# Reshaping an antibody interface with a glyoxalase-like domain protein

The target was a glyoxalase-like domain protein: MELGNFSVSLSVKDLHASIKFYETLGFRQVSGDVTQNWIVLSNGNARIGLFQGMFEGNMMTFNPKWDEQKNTTAGTDVREIAQALEDAGYTLLQSLQAEGEEGPAYFMVKDLDGNVLLFDQHV

The starting antibody Fv, numbered sequentially along each chain, was: VH: QVQLVQSGAEVKKPGASVKVSCKGSGYNPDGIFIHWVRQAPGQRLEWIGEIYLSTGLTKYNQKFKGRVTLTVDISASTAYMELSSLRSEDTAVYYCARSFLIFGFDIWGQGTLVTVSS VL: DVVMTQSPLSLPVTPGEPASISCRSSQSLLKNKSYTFLNWYLQKPGQSPQLLIYGASNRYSGVPDRFSGSGSGTDFTLKISRVEAEDVGVYYCMQTLQSPYTFGQGTKVEIK

Folding the sequences together gives this model.
């Protein structure tokens, strides 16, 4: 099962200070707006979202059928990923949202320890 | 200071359409929804619908389905709500609001007064 | 539709005293024993709503700690431990479990 591109979103208390910390490690902004309390940083092979005050804890995001450069790839469709979790007896936090049997769709799930996973398929 | 900036007040006649814009800055489409909510004078807030910026998927309050269209222009960081076949009871302040995934509407526009009168 | 019912609808308060607002939903807002789809907003006079609480009990960033949310299932409470003059306005609960998302009637808090 191939889950696609991966990033982590970190909950932070002081966005400006956290940006400065990650910039010291060579991260640079690739999207987002600090005035909207969210920014995305990249350091070549690592992608981190920082956001302030929107939720507690951290979140993992997968983009099925994408690579790190947003090229469409072969991989497991998000609908199959959701089905596999449900077949194994897990209940989704937000059920699959789609307008059809192919193309863009997303769902959310928590793992057993409360960590949030977003599966967000764009293609 | 975080904000969404909406287009200005509108006065319309019954049967017309209105299109309200909602401009943000630095939109990251991943995980971001734009919701539309209205408030008629002295009334509670009423959710109209939402659009998921990363995919363009929409949900509408069934009360407005058929009269409302939500769209987004990602390159312009602007969301739109178009409401057609206006009636006097559509007179309200219309708000756009952002949510990150399921986590509440944390940023609101300033509101756009739409007045429908003959 | 999920019906949200607030009480009281009008709440005159004295500064420095506690205040409590109830919200009841027509069905449970707790999903999978893990998240409660209940939010609280304050609309100050002449302003847009502002988020106070999400997930029934989580204070939004920058919201003073005198605000707290509690409850589970169908019954929820917003408490203000010591009301300040800046707390006047209309308080709304909202559910986001099920489309259409719905708000309570509002509770108008004003200084007595």
């Amino acid at each position: 099962m191939e889950l696609g591109n991966f990033s982590v979103s970190l909950s932070v208390k002081d966005l400006h200070a956290s940006i400065k910390f990650y910039e010291t490690l060579g991260f640079r902004q690739v999207s987002g707006d600090v005035t909207q309390n969210w920014i995305v940083l990249s350091n070549g092979n690592a992608r981190i979202g920082l956001f302030q005050g929107m939720f507690e804890g951290n979140m993992m995001t997968f983009n099925p059928k994408w690579d790190e450069q947003k090229n469409t790839t072969a991989g497991t469709d998000v609908r199959e990923i959701a089905q596999a979790l449900e077949d194994a007896g897990y209940t989704l936090l937000q059920s699959l949202q789609a307008e059809g049997e192919e193309g863009p769709a997303y769902f959310m799930v928590k793992d057993l320890d409360g960590n949030v996973l977003l599966f967000d398929q764009h293609v | 200071q975080v904000q969404l900036v909406q287009s200005g007040a509108e006065v319309k006649k019954p049967g017309a359409s209105v299109k309200v814009s909602c401009k943000g800055s630095g939109y990251n489409p991943d995980g971001i929804f734009i919701h539309w909510v209205r408030q008629a004078p002295g009334q509670r807030l009423e959710w109209i619908g939402e659009i998921y910026l990363s995919t363009g998927l929409t949900k509408y309050n069934q009360k407005f389905k058929g009269r409302v269209t939500l769209t987004v222009d990602i390159s312009a960081s602007t969301a739109y709500m178009e409401l057609s076949s206006l009636r006097s009871e559509d007179t309200a302040v219309y708000y756009c609001a952002r949510s990150f995934l399921i986590f509440g509407f944390d940023i609101w526009g300033q509101g756009t007064l739409v007045t429908v009168s003959s | 539709d999920v019906v949200m019912t607030q009480s009281p609808l009008s709440l005159p308060v004295t500064p420095g005293e506690p205040a409590s607002i109830s919200c009841r939903s027509s069905q449970s807002l707790l999903k999978n024993k893990s998240y409660t789809f209940l939010n609280w907003y304050l609309q100050k006079p002449g302003q847009s709503p502002q988020l106070l609480i999400y997930g029934a009990s989580n204070r939004y960033s920058g919201v003073p700690d005198r605000f707290s949310g509690s409850g589970s299932g169908t019954d929820f409470t917003l408490k203000i431990s010591r009301v300040e003059a800046e707390d006047v306005g209309v308080y709304y609960c909202m559910q986001t479990l099920q489309s259409p998302y719905t708000f309570g009637q509002g509770t108008k808090v004003e200084i007595k």

All structures and effects on binding came from computation, not from experiment.

## The heavy chain's second and third loops

The first variant changed H:Lys59 to Glu and H:Arg98 to Gly (H: and L: mark the antibody's heavy and light chains; target residues have no prefix). Predicted binding was essentially unchanged. The lysine's hydrogen bond to Gln97 and the arginine's to the Gln36 backbone both disappeared, while the antibody shifted and H:Pro29 settled against Trp38. Neither bond seemed indispensable, and the starting sequence remained the working design.

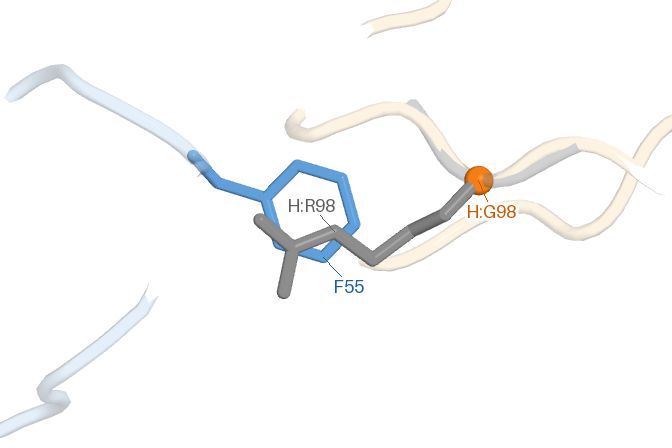
H:Arg98 to Gly near Phe55, with the old binder laid onto the new pose, the old side chain gray, the new one orange and the target blue. Dashes in these pictures mark polar contacts in a single prediction; the description keeps to bonds found in a majority of the models.

Next came H:Tyr52 to Lys with H:Phe103 to Tyr, and predicted binding was improved. Like the tyrosine before it, H:Lys52 lay against Tyr106, but it turned a hydrogen bond with Asp120 into a salt bridge. Either ring at H:103 rested on Phe55, and H:Thr58 gained a hydrogen bond to Glu99. The charge pairing offered a plausible explanation, although the replacements were not tested separately. Both were carried forward.

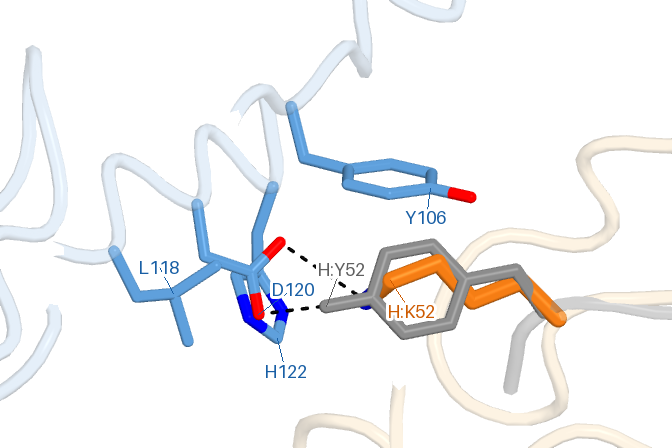
H:Tyr52 to Lys, with Tyr106, Leu118, Asp120 and His122.

With H:Leu57 to Arg and H:Phe100 to Val, the antibody was expected to be a much weaker binder. The leucine had covered Ala98, Glu99 and Tyr106, and the phenylalanine had nestled among Phe51, Met54 and Phe55. The new complex could not be modelled reliably, so a loss of nonpolar packing was only an inference. Neither replacement was kept.

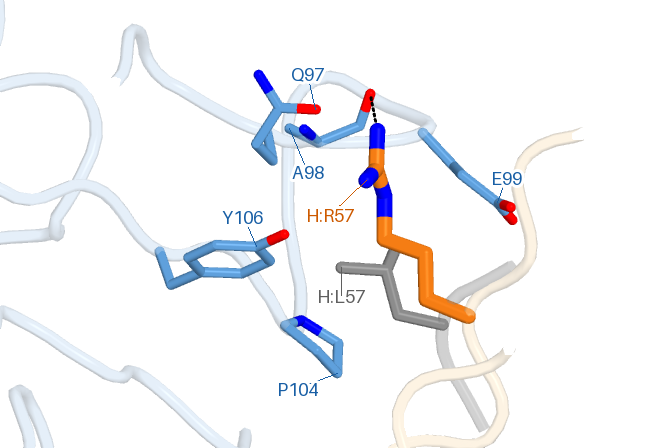
H:Leu57 to Arg, with Ala98, Glu99, Pro104 and Tyr106.

Pairing H:Gly26 to Arg with H:Leu57 to Lys sharply reduced predicted binding. The glycine, in the first heavy loop, had only grazed Gln36, whereas the leucine had been well packed. Again no trustworthy structure emerged, and the pair was dropped. A positive charge at H:57 was the common suspect, despite the nearby Glu99.

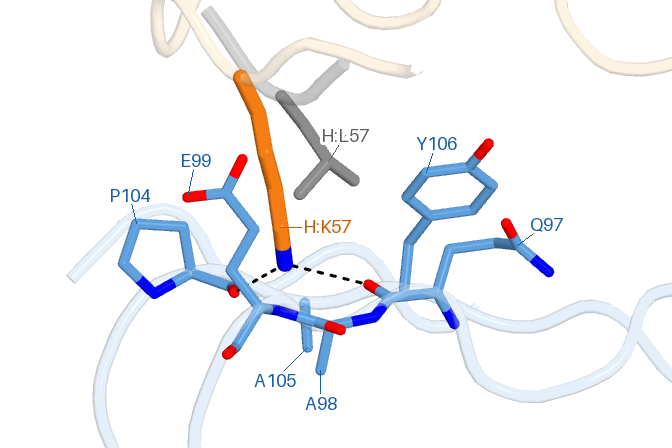
H:Leu57 to Lys, with Ala98, Glu99, Pro104 and Tyr106.

A single replacement in the third heavy loop, H:Asp106 to Gln, greatly improved predicted binding. The aspartate had scarcely reached Met54, but the longer, neutral glutamine hydrogen-bonded to its backbone. An amide can donate hydrogen bonds where a carboxylate cannot, and removing a charge beside this nonpolar patch may also have helped. Elsewhere, H:Tyr27 gained backbone hydrogen bonds with Asp33 and Trp38, and H:Ser54 bonded to His122, though L:Tyr54 left Phe55. The glutamine joined the working design.

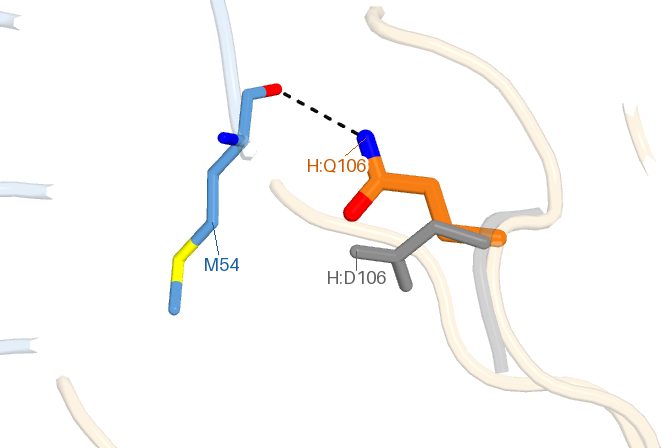
H:Asp106 to Gln beside Met54.

## Around Trp38 and Glu56

Changing H:Asn28 to Asp left predicted binding about the same. The asparagine had only brushed Trp38, and the aspartate stayed similarly peripheral to Trp38 and Gln36. Neighbouring backbone bonds to Gln36 and Asp33 were lost at no evident cost. The working design kept its asparagine.

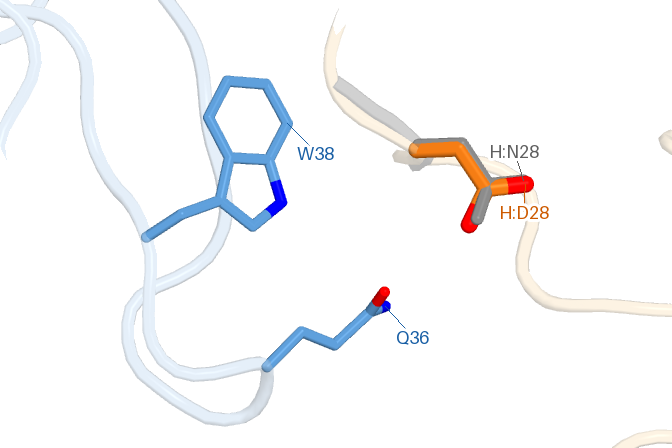
H:Asn28 to Asp, with Gln36 and Trp38.

The next variant combined H:Pro29 to Tyr with L:Asn58 to Thr, and was expected to bind about equally well. The proline had fitted against Trp38 and Phe51; the bulkier tyrosine hardly met Trp38, and H:Tyr27 lost its backbone bonds to Asp33 and Trp38. In the second light loop, threonine reached Glu56, where asparagine had made no lasting contact. A gain may have offset a loss, and the pair was not adopted.

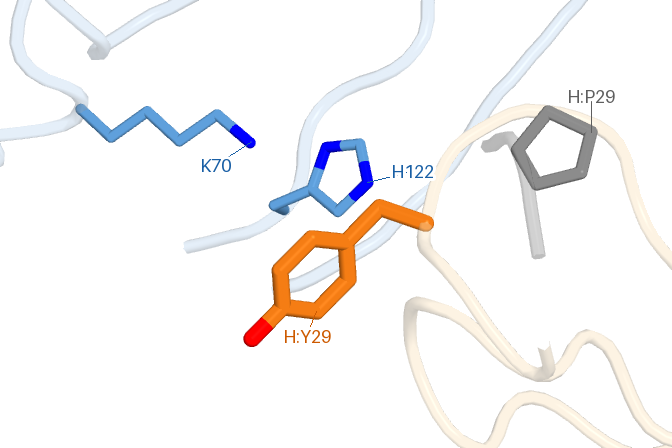
H:Pro29 to Tyr, with Lys70 and His122, and the old binder laid onto the new pose.

For H:Pro29 to Ser with L:Asn32 to Ala, predicted binding again held level. Serine retained Trp38 but gave up Phe51. Alanine still touched Thr91 but could not make the asparagine's hydrogen bond to its backbone. A new bond from L:Lys31 to Ser95 perhaps compensated. The working design stayed as it was.

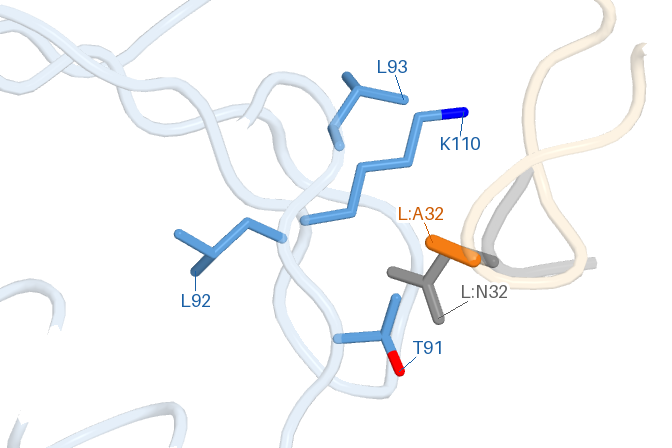
L:Asn32 to Ala, with Thr91, Leu92, Leu93 and Lys110.

H:Gly56 to Ser together with L:Asn58 to Thr gave what was expected to be a stronger binder. The serine, like the glycine, merely skimmed Glu99, while the threonine again leaned on Glu56. That added contact made the branched threonine the likelier contributor, but an effect of serine on the second heavy loop's shape could not be excluded. Both entered the working design.

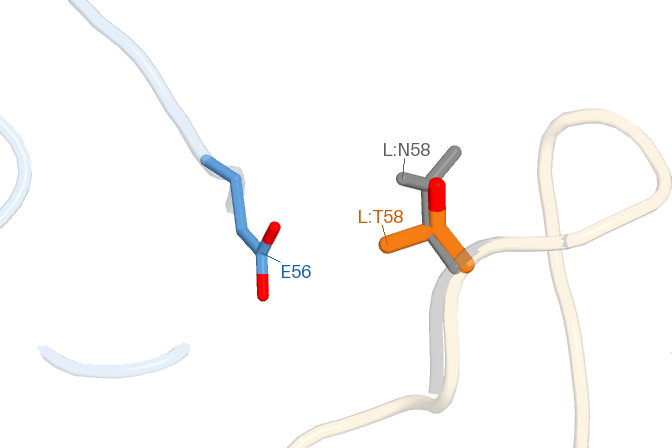
L:Asn58 to Thr beside Glu56.

After H:Gly26 to Asp and H:Tyr27 to Arg, predicted binding was practically unchanged. Position H:26 stayed at the fringe, near Gln36. The tyrosine had lain across Gly32, Asp33 and Trp38, with backbone bonds to the latter two, whereas arginine hydrogen-bonded to the Gly32 backbone. This edge apparently accepted different arrangements, and the variant was set aside.

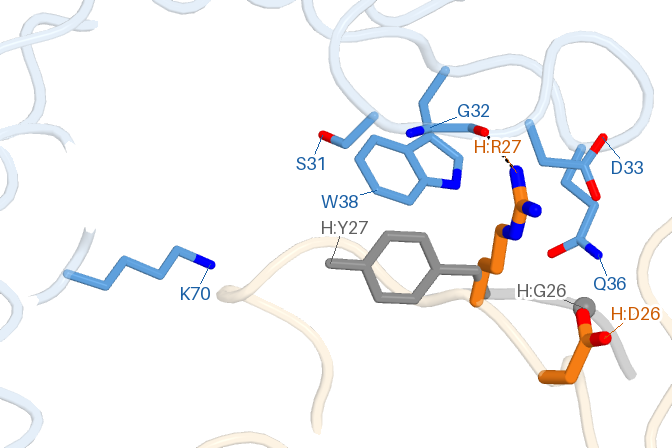
H:Tyr27 to Arg and H:Gly26 to Asp, with Gly32, Asp33, Gln36 and Trp38.

## Along the loop from Thr91 to Glu99

In the first light loop, L:Lys31 to Thr made no appreciable difference to predicted binding. Lysine had stretched along Thr91 and Leu93 and hydrogen-bonded to the Leu92 backbone. The shorter threonine kept only Leu93, suggesting that the bond was dispensable. The lysine stayed.

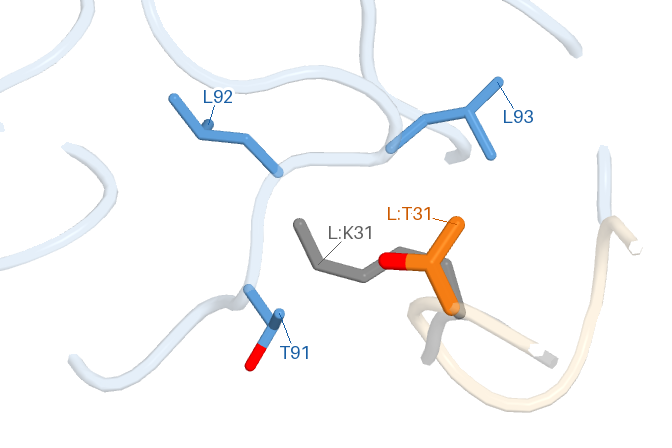
L:Lys31 to Thr, with Thr91, Leu92 and Leu93.

Then came H:Pro29 to Ile with H:Leu57 to Lys, and predicted binding was greatly reduced. Isoleucine held Trp38 but lost Phe51 and Met54. Lysine touched only Pro104, abandoning the leucine's contacts with Ala98, Glu99 and Tyr106. Because other variants had tolerated losing the proline, H:57 seemed the more probable cause. Both replacements were discarded.

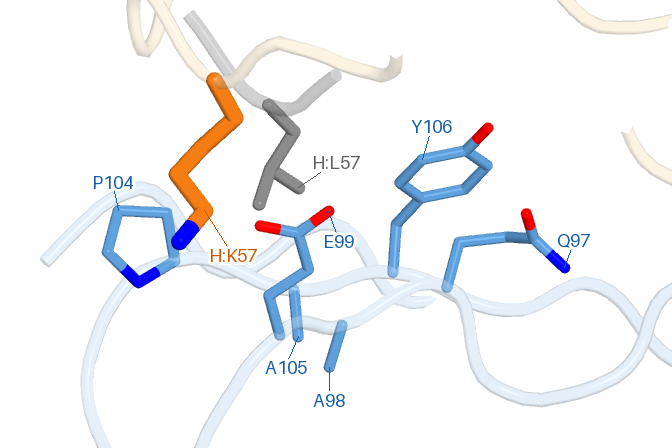
H:Leu57 to Lys, with Gln97, Ala98, Glu99, Pro104 and Tyr106.

The variant carrying L:Lys31 to Tyr was expected to be a weaker binder. The ring lay along Leu92, Leu93 and Gln94, without the lysine's hydrogen bond. L:Asn32 switched its bond from the backbone of Thr91 to that of Leu92, and L:Ser34 lost its packing against Lys110. Since threonine had shed the lysine's bond harmlessly, the ring's bulk probably disturbed the loop. It was not retained.

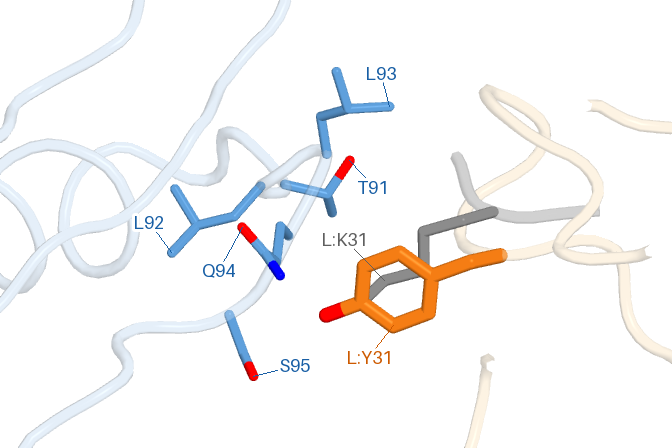
L:Lys31 to Tyr, with the target stretch from Thr91 to Ser95.

## Beside Phe55 and Glu56

H:Tyr103 to Phe and L:Thr58 to Asn restored two starting residues, and predicted binding was reduced. Phenylalanine still rested on Phe55, but asparagine let go of Glu56. This fitted a useful role for the threonine, although the tyrosine's hydroxyl might have mattered in a way the contacts did not reveal. Neither reversal was kept.

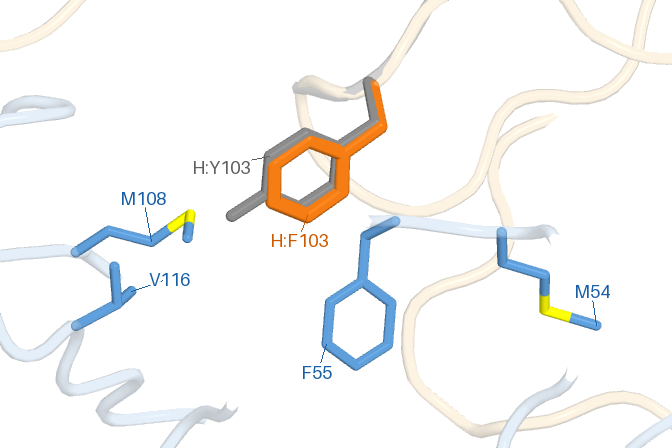
H:Tyr103 to Phe, with Met54, Phe55, Met108 and Val116.

## The whole interface

The best design carried H:Tyr52 to Lys, H:Gly56 to Ser, H:Phe103 to Tyr, H:Asp106 to Gln and L:Asn58 to Thr, and was expected to be a much stronger binder than the starting antibody.

Its sequence was: VH: QVQLVQSGAEVKKPGASVKVSCKGSGYNPDGIFIHWVRQAPGQRLEWIGEIKLSTSLTKYNQKFKGRVTLTVDISASTAYMELSSLRSEDTAVYYCARSFLIYGFQIWGQGTLVTVSS VL: DVVMTQSPLSLPVTPGEPASISCRSSQSLLKNKSYTFLNWYLQKPGQSPQLLIYGASTRYSGVPDRFSGSGSGTDFTLKISRVEAEDVGVYYCMQTLQSPYTFGQGTKVEIK

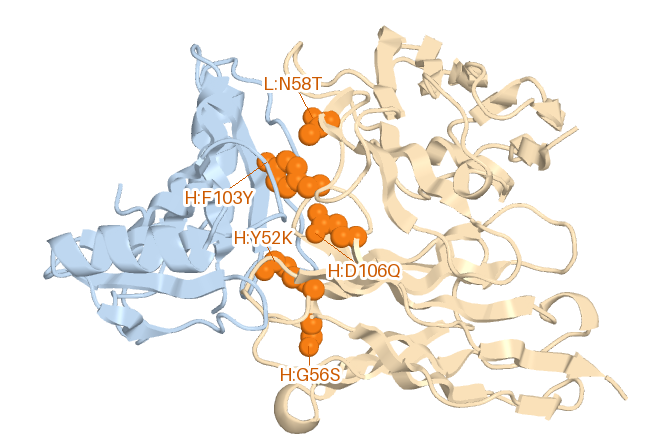
The final complex, with the target pale blue, the binder pale orange and side chains differing from the start as orange spheres.

The predictions favored a nonpolar centre, with aromatic rings at H:100 and H:103 against the Phe55 patch, and H:Leu101 and H:Ile102 around Met108. Beside it, they favored a neutral amide over an acid at H:106, reaching the Met54 backbone; this was the only gain traced to a single replacement. On evidence from paired changes, they also favored lysine at H:52 opposite Asp120, threonine at L:58 against Glu56, and leucine at H:57 against Tyr106.

The first heavy loop often tolerated change without any predicted gain. The things to avoid were a bulky ring at L:31 and, above all, a long, positive side chain at H:57, which was never tested alone but appeared in every variant whose predicted binding fell steeply.